Fitting a helical minibinder to an Rrf2 family repressor

The site on this target posed a problem of mixed chemistry. Nonpolar side chains lay beside a glycine-containing loop with exposed backbone, and acidic and basic residues were scattered around both. A binder had to cover the greasy surface without stranding the polar groups nearby. The target was an Rrf2 family nitric oxide-sensitive transcriptional repressor from Actinomadura coerulea, and the binder was a 70-residue miniprotein. All structures and binding outcomes described here were computed by a prediction model, not measured.

Target sequence: MHLTQSTDLALRVLMLLGARDERRSAAELAESLRVAPQHMAKIVQRLRRDGFVSTTRGRGGGVVLAGGVTDLPVGEIVRVLEGPGEAVECDSPPCPLRGDCRLRGALRAAQEGFLASLNRVRLRELVADPTGPVLLSLAPPASAGAPSPVEEGL

Starting binder sequence: QIDYEALSPEELQRLFAEYLEDNPERLRRRAREIKRAFRRAAERTDDEADRAGLRLALKIMDRLLEEQQQ

The binder met the target with its first and third helices. From the first, Gln13, Ala17, Leu20 and Glu21 reached a stretch running from the target's Gly67 to Pro73, along with its Arg122. From the third, Leu56 and Ile60 covered a nonpolar patch formed by the target's Gly51, Phe52, Leu72 and Val80, with binder residues Ala49, Lys59 and Arg63 at the margins. Each candidate was made from the best design so far and compared with it.

The first candidate carried glutamate in place of both Lys59 and Arg63, and it came out far behind in the prediction. The lysine had donated a hydrogen bond to the backbone of the target's Asp50, and the arginine had rested against the target's Arg79. No reliable binding pose remained. Glutamate cannot donate that bond, and the added negative charge may have been unwelcome near the target's Asp50 and Glu76.

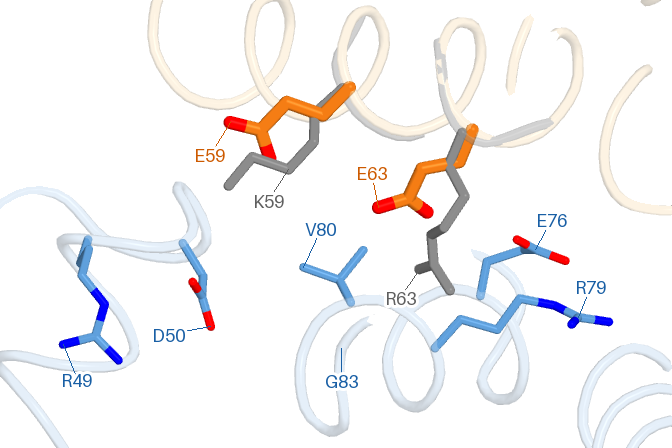
Glutamates at binder positions 59 and 63, overlaid on the earlier pose near target Asp50, Glu76 and Arg79, with old side chains gray, new ones orange and target residues blue. The close-ups each come from a single predicted structure, whose polar contacts are dashed; the discussion ignores those that don't recur across predictions.

Tyrosine in place of Gly53, with asparagine in place of Lys59, also ranked far worse. Gly53 had just grazed the target's Gly51, Ala66 and Gly67, and the model could no longer place the binder with confidence. A ring may not have fitted where there had been only a hydrogen, although shortening the hydrogen bond donor at 59 could also have been responsible.

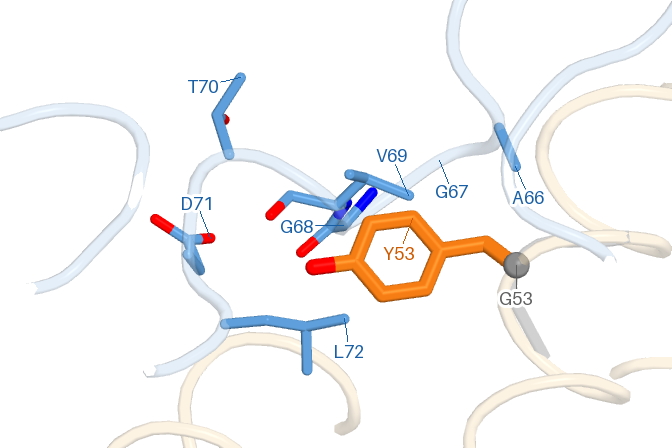
Tyrosine in place of Gly53, overlaid on the earlier pose beside target Ala66, Gly67 and Gly68.

Lysine in place of Leu20 was predicted to be very harmful. The leucine had lain against the target's Pro73, and with lysine no dependable pose emerged. A proline ring offers a hydrocarbon face, which probably suited a branched nonpolar partner better than a flexible, charged one.

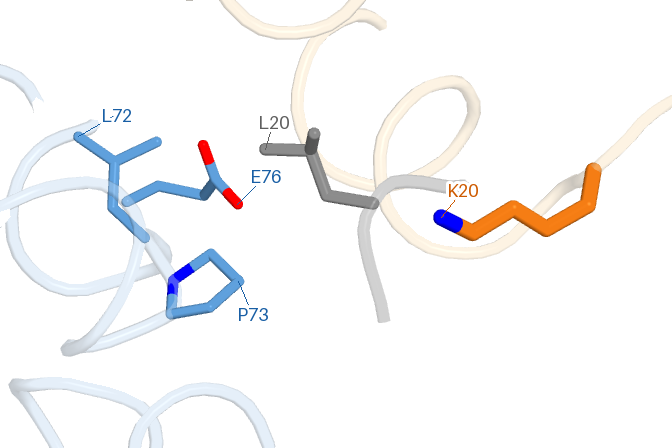
Lysine in place of Leu20, overlaid on the earlier pose near target Leu72, Pro73 and Glu76.

A candidate with isoleucine in place of Ala49 and glutamine in place of Asp50 fell far behind in the prediction. Ile49 kept the backbone hydrogen bond to the target's Gly67 and added packing against its Val64 and Ala66, while Gln50 made no lasting contact. Binder Lys59 gained a salt bridge to the target's Asp50, but binder Gln13 left the target's Gly68. The extra bulk may have shifted the binder on this loop.

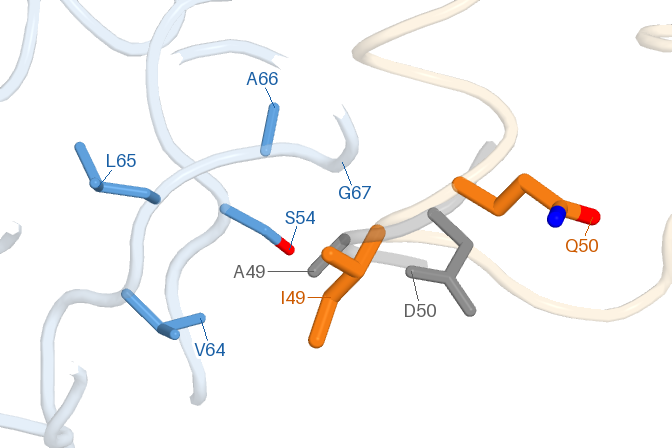
Isoleucine in place of Ala49 and glutamine in place of Asp50, near target Val64, Ala66 and Gly67.

Valine in place of Leu56 was expected to hurt. Leucine had spanned the target's Gly51, Phe52, Leu72 and Val80, whereas valine reached only Gly51 and Phe52. Both side chains are nonpolar, so the likely cost was reach: being one carbon shorter left part of the patch uncovered.

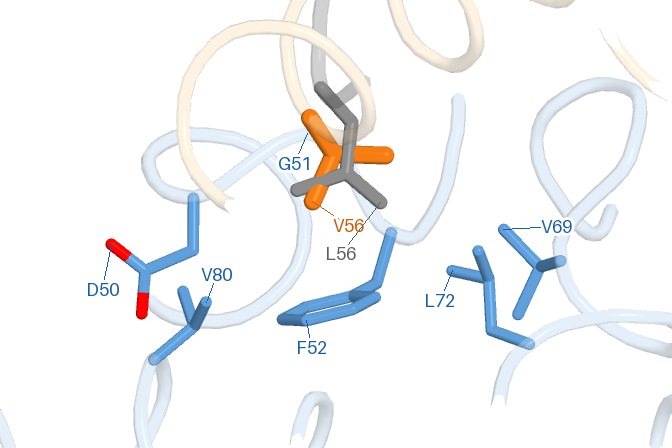
Valine in place of Leu56, with target Gly51, Phe52, Leu72 and Val80.

With leucine in place of both Glu48 and Glu67, the next candidate ranked far worse. Position 48 only brushed the target's Ser54 before and Ser54 and Thr55 afterward, and position 67 stayed at the fringe of the target's Arg79. These faint contacts did not explain so large a drop.

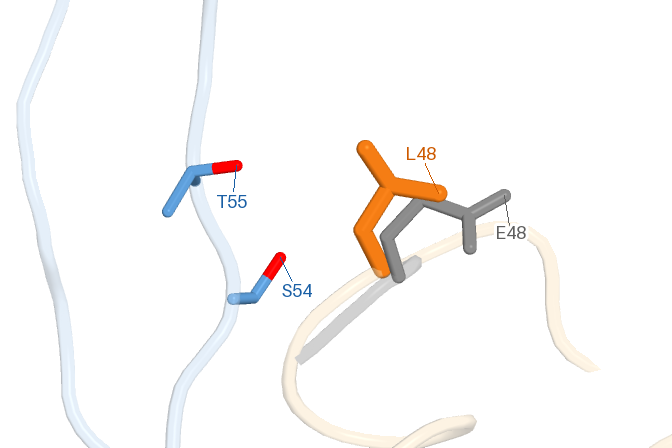
Leucine in place of Glu48, near target Ser54 and Thr55.

Threonine in place of Gln13, together with phenylalanine in place of Leu56, was predicted to be very harmful. The glutamine had hydrogen bonded to the backbone of the target's Gly67, the leucine had covered the nonpolar patch, and now no convincing complex formed. Threonine may have been too short or the ring too bulky; the pairing left this unresolved.

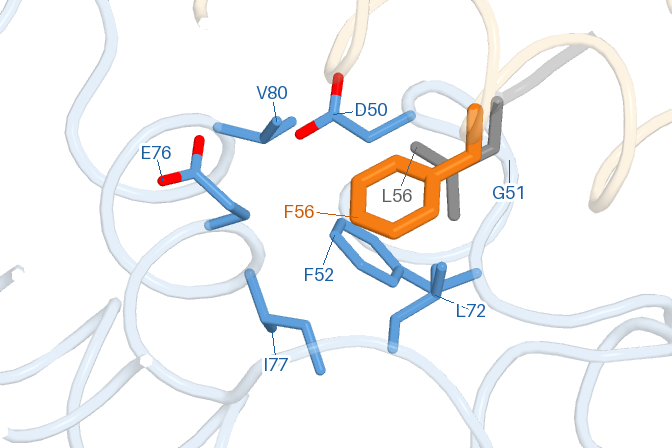
Phenylalanine in place of Leu56, near target Phe52, Leu72 and Val80.

Tyrosine in place of Glu21 came out ahead in the prediction and was carried forward in a new best design so far. The glutamate had formed a salt bridge with the target's Arg122. Tyrosine gave that up, settled against the target's Pro73 and Glu76, and hydrogen bonded to its Glu76 and Asn119. Aromatic rings pack well on proline, and covering that surface was plausibly worth more than an ion pair competing with water.

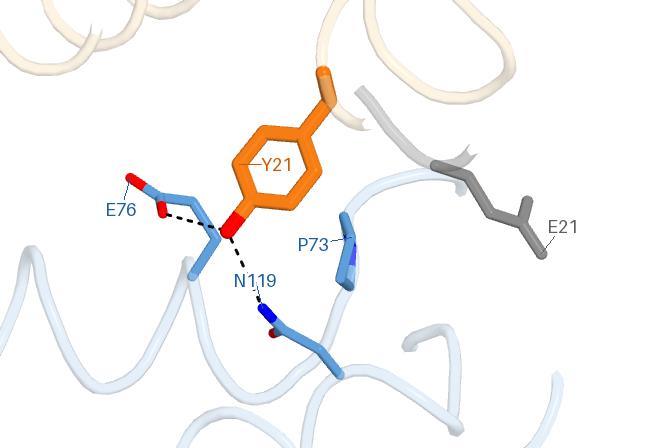
Tyrosine in place of Glu21, with the old binder overlaid on the new pose, beside target Pro73, Glu76 and Asn119.

Phenylalanine in place of Tyr21, with asparagine in place of Glu48, was predicted to be harmless but offered no gain, so tyrosine stayed. The ring lost its hydrogen bonds yet remained on the target's Pro73 and met its Arg120, Val121 and Arg122. Position 48 still only skimmed the target's Ser54. This suggested that the ring mattered more than the hydroxyl.

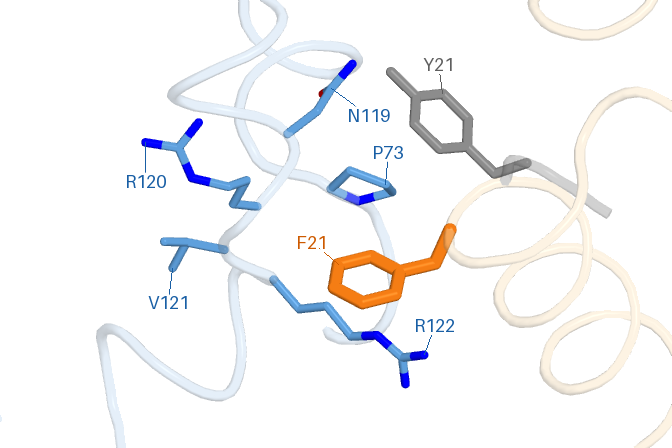
Phenylalanine in place of Tyr21, with the old binder overlaid on the new pose, near target Pro73, Arg120, Val121 and Arg122.

Tyrosine in place of Arg63 ranked worse. In the best design so far, the arginine formed a salt bridge with the target's Glu76 and lay along its Arg79 despite their like charges. Tyrosine exchanged these for packing against the target's Val80, which apparently did not repay the loss in this setting.

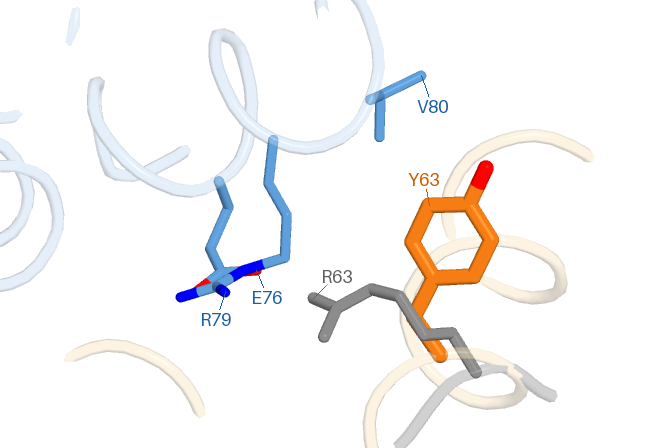
Tyrosine in place of Arg63, near target Glu76, Arg79 and Val80.

Serine in place of the binder's Asp50 left the prediction essentially unchanged and was not kept. Both residues made only glancing contact with the target's Gly67, so the charge here seemed to contribute little.

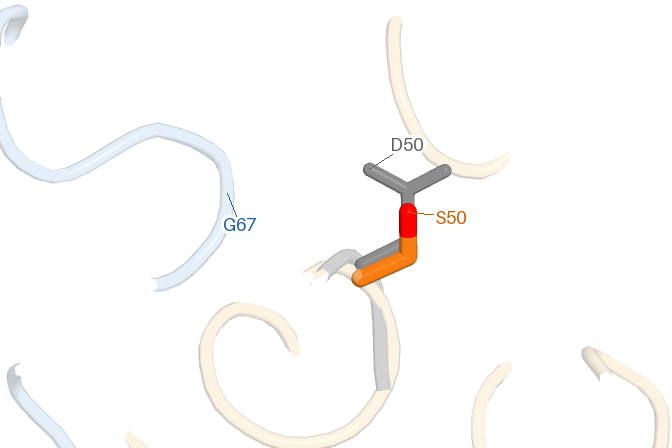
Serine in place of binder Asp50, near target Gly67.

Leucine in place of Ala17, combined with tyrosine in place of Ala49, was expected to hurt badly. Leu17 added the target's Gly68 to its existing contact with Asp71, and Tyr49 spread over the target's Leu65, Ala66 and Gly67. However, binder Gln13 stopped packing against the target's Gly67 and Gly68, and binder Phe16 left the target's Leu72. Larger side chains seemed to win local contacts by displacing their neighbors.

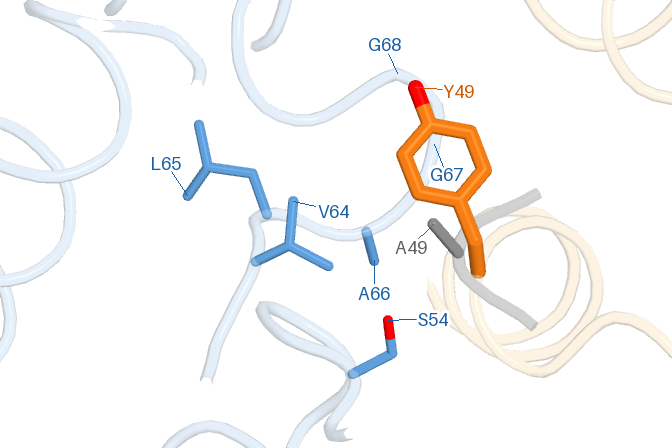
Tyrosine in place of Ala49, beside target Leu65, Ala66 and Gly67.

Serine in place of Ala17 came out behind in the prediction. Alanine had nestled against the target's Asp71, with its backbone hydrogen bonded to the target's Arg122. Serine kept the packing and hydrogen bonded to Arg122 and the Asp71 backbone, while binder Ile60 lost touch with the target's Glu76. The added bonding may not have offset stripping water from a hydroxyl, and serine also favors a helix less than alanine does.

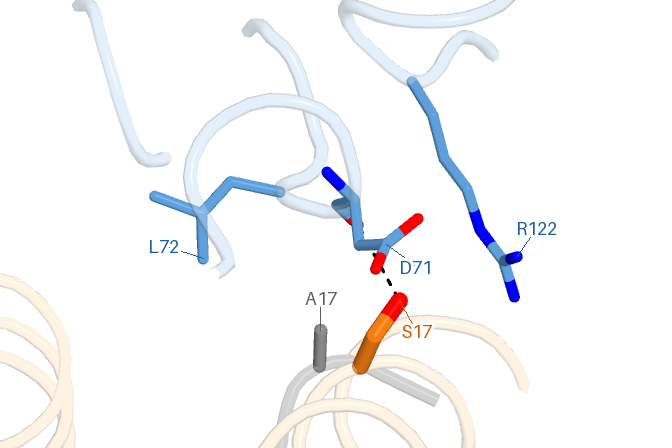
Serine in place of Ala17, with target Asp71, Leu72 and Arg122.

Glutamate in place of Ala17 and lysine in place of Ala49 were together predicted to be harmful. Binder Lys49 and Glu48 gained salt bridges to the target's Asp21 and Arg23, respectively, but Glu17 brought negative charge close to the target's Asp71. Binder Gln13 again lost the target's Gly68, and binder Phe16 lost its Leu72. The new ion pairs apparently could not make up for repulsion and a disturbed fit.

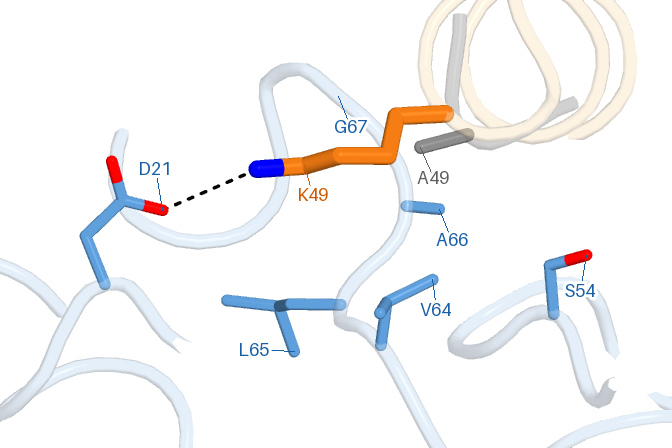
Lysine in place of Ala49, near target Asp21, Val64 and Gly67.

A candidate with aspartate in place of Glu18 and isoleucine in place of Asp50 ranked better, and both mutations passed into the new best design so far. Glu18 had sat near the like-charged Asp71 of the target, whereas the shorter Asp18 formed a salt bridge with the target's Arg122. Ile50 still scarcely met the target's Gly67. Elsewhere, binder Leu20 gained packing against the target's Glu76, and binder Glu67 paired with its Arg79 while nearing its Glu112. Trading repulsion for attraction at 18 was a plausible explanation, but neither mutation was tested alone.

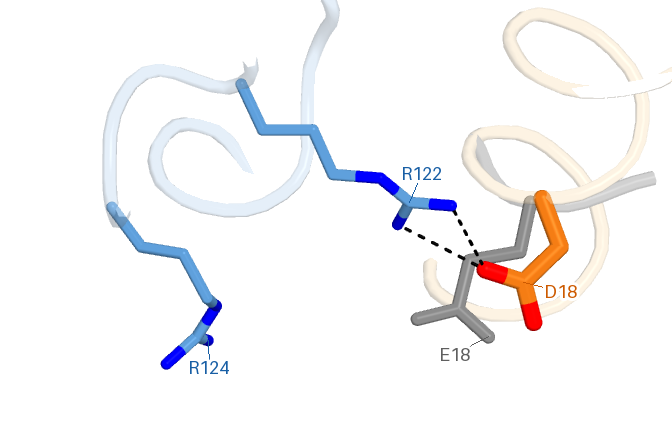
Aspartate in place of Glu18, near target Arg122 and Arg124.

Putting leucine in place of both Ala49 and Ala52 was predicted to be very harmful. Leu49 reached the target's Val64, and Leu52 pressed on the target's Gly51, Val53, Ser54 and Ala66, where alanine had made little contact. Meanwhile, binder Gln13 lost its packing on the target's Gly67 and Gly68, and binder Leu56 left the target's Gly51. The leucines may have acted as wedges.

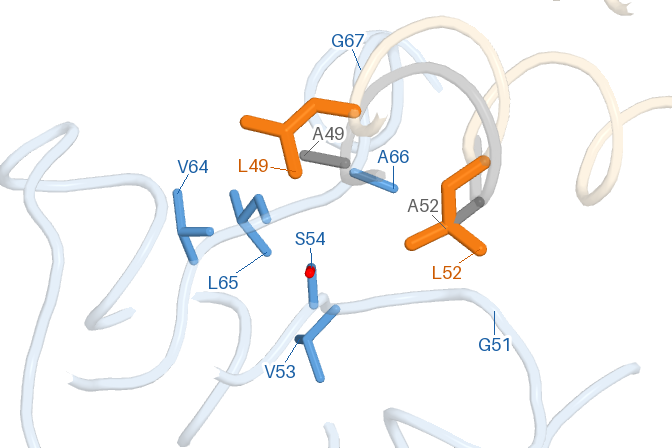
Leucines in place of Ala49 and Ala52, near target Gly51, Val53, Ser54, Val64 and Ala66.

Leucine in place of Gln13, with tyrosine in place of Arg63, ranked about level and was not adopted. Leu13 still touched the target's Gly67 but lost the hydrogen bond. Tyr63 gave up the bridge to the target's Glu76 and lay against its Arg79 and Val80, while binder Lys59 paired with the target's Asp50. Tyrosine had ranked worse here earlier, so its cost seemed to depend on the rest of the design.

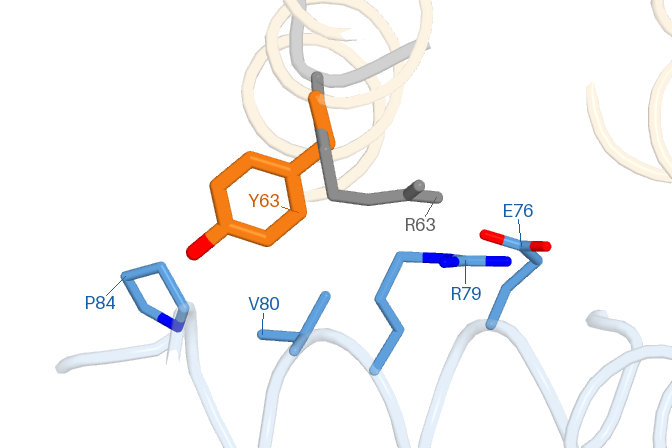
Tyrosine in place of Arg63, near target Glu76, Arg79, Val80 and Pro84.

Asparagine in place of Gln13 and glutamine in place of Glu48 made no real difference to the prediction, and the best design so far stood. The shorter amide at 13 still hydrogen bonded to the backbone of the target's Gly67 and touched its Gly68. Gln48 remained peripheral, near the target's Ser54 and Thr55.

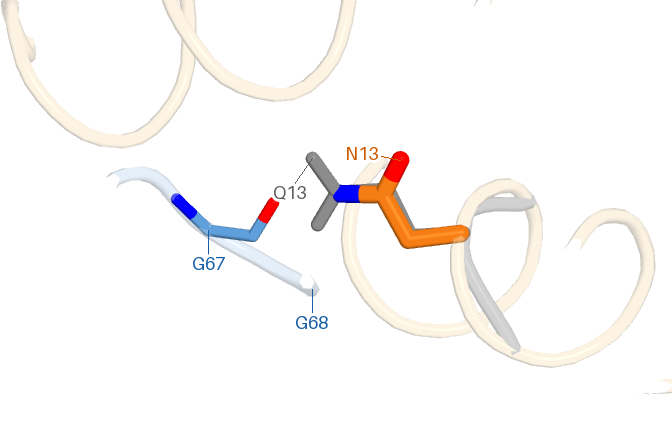
Asparagine in place of Gln13, beside target Gly67 and Gly68.

Glutamate in place of Ala52, with leucine in place of Arg63, was expected to hurt. Position 52 gained no firm contact. Leu63 traded the target's Glu76 and Arg79 for its Val80, and binder Ile60 lost contact with that valine. Leucine may have competed with Ile60 for the same surface, though the new charge at 52 could have contributed.

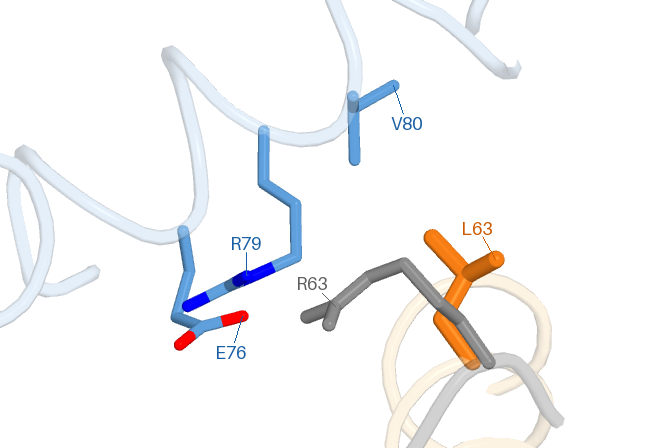
Leucine in place of Arg63, near target Glu76, Arg79 and Val80.

The best design overall carried aspartate in place of Glu18, tyrosine in place of Glu21 and isoleucine in place of Asp50. It ranked better than the start, and its interface was predicted with confidence. In this model, Tyr21 lay against the target's Pro73, Arg120 and Arg122 and hydrogen bonded to the Arg120 backbone.

Final binder sequence: QIDYEALSPEELQRLFADYLYDNPERLRRRAREIKRAFRRAAERTDDEAIRAGLRLALKIMDRLLEEQQQ

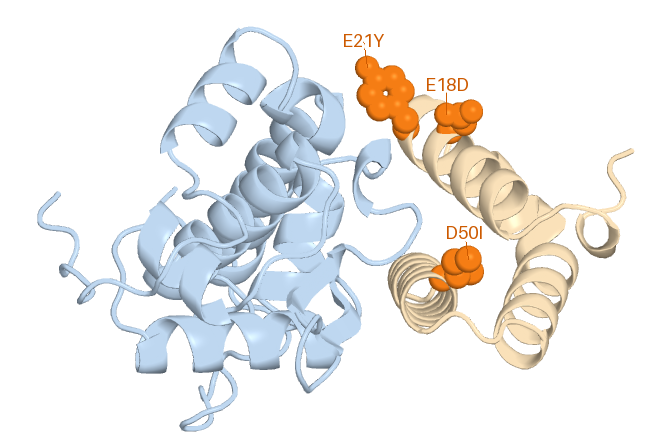
The whole final complex, with the target pale blue, the binder pale orange and side chains that differ from the start as orange spheres.

The predictions favored a binder that covered two nonpolar areas. Leucine at 20 and an aromatic ring at 21 served the target's Pro73, while leucine at 56 and isoleucine at 60 covered the patch around its Phe52, Leu72 and Val80. At the rim, the favored design placed aspartate at 18 near the target's Arg122, lysine at 59 near its Asp50 and arginine at 63 near its Glu76, although tyrosine at 63 was tolerated in one combination. Position 13 accepted glutamine, asparagine or leucine, and position 50 appeared permissive.

The predictions also favored keeping alanine at 17, 49 and 52 and glycine at 53, close to the target's backbone. Every candidate that enlarged one of these ranked worse, though most carried a second mutation. Other changes to avoid were lysine at 20, a shorter side chain at 56, paired acids at 59 and 63, and paired leucines at 48 and 67.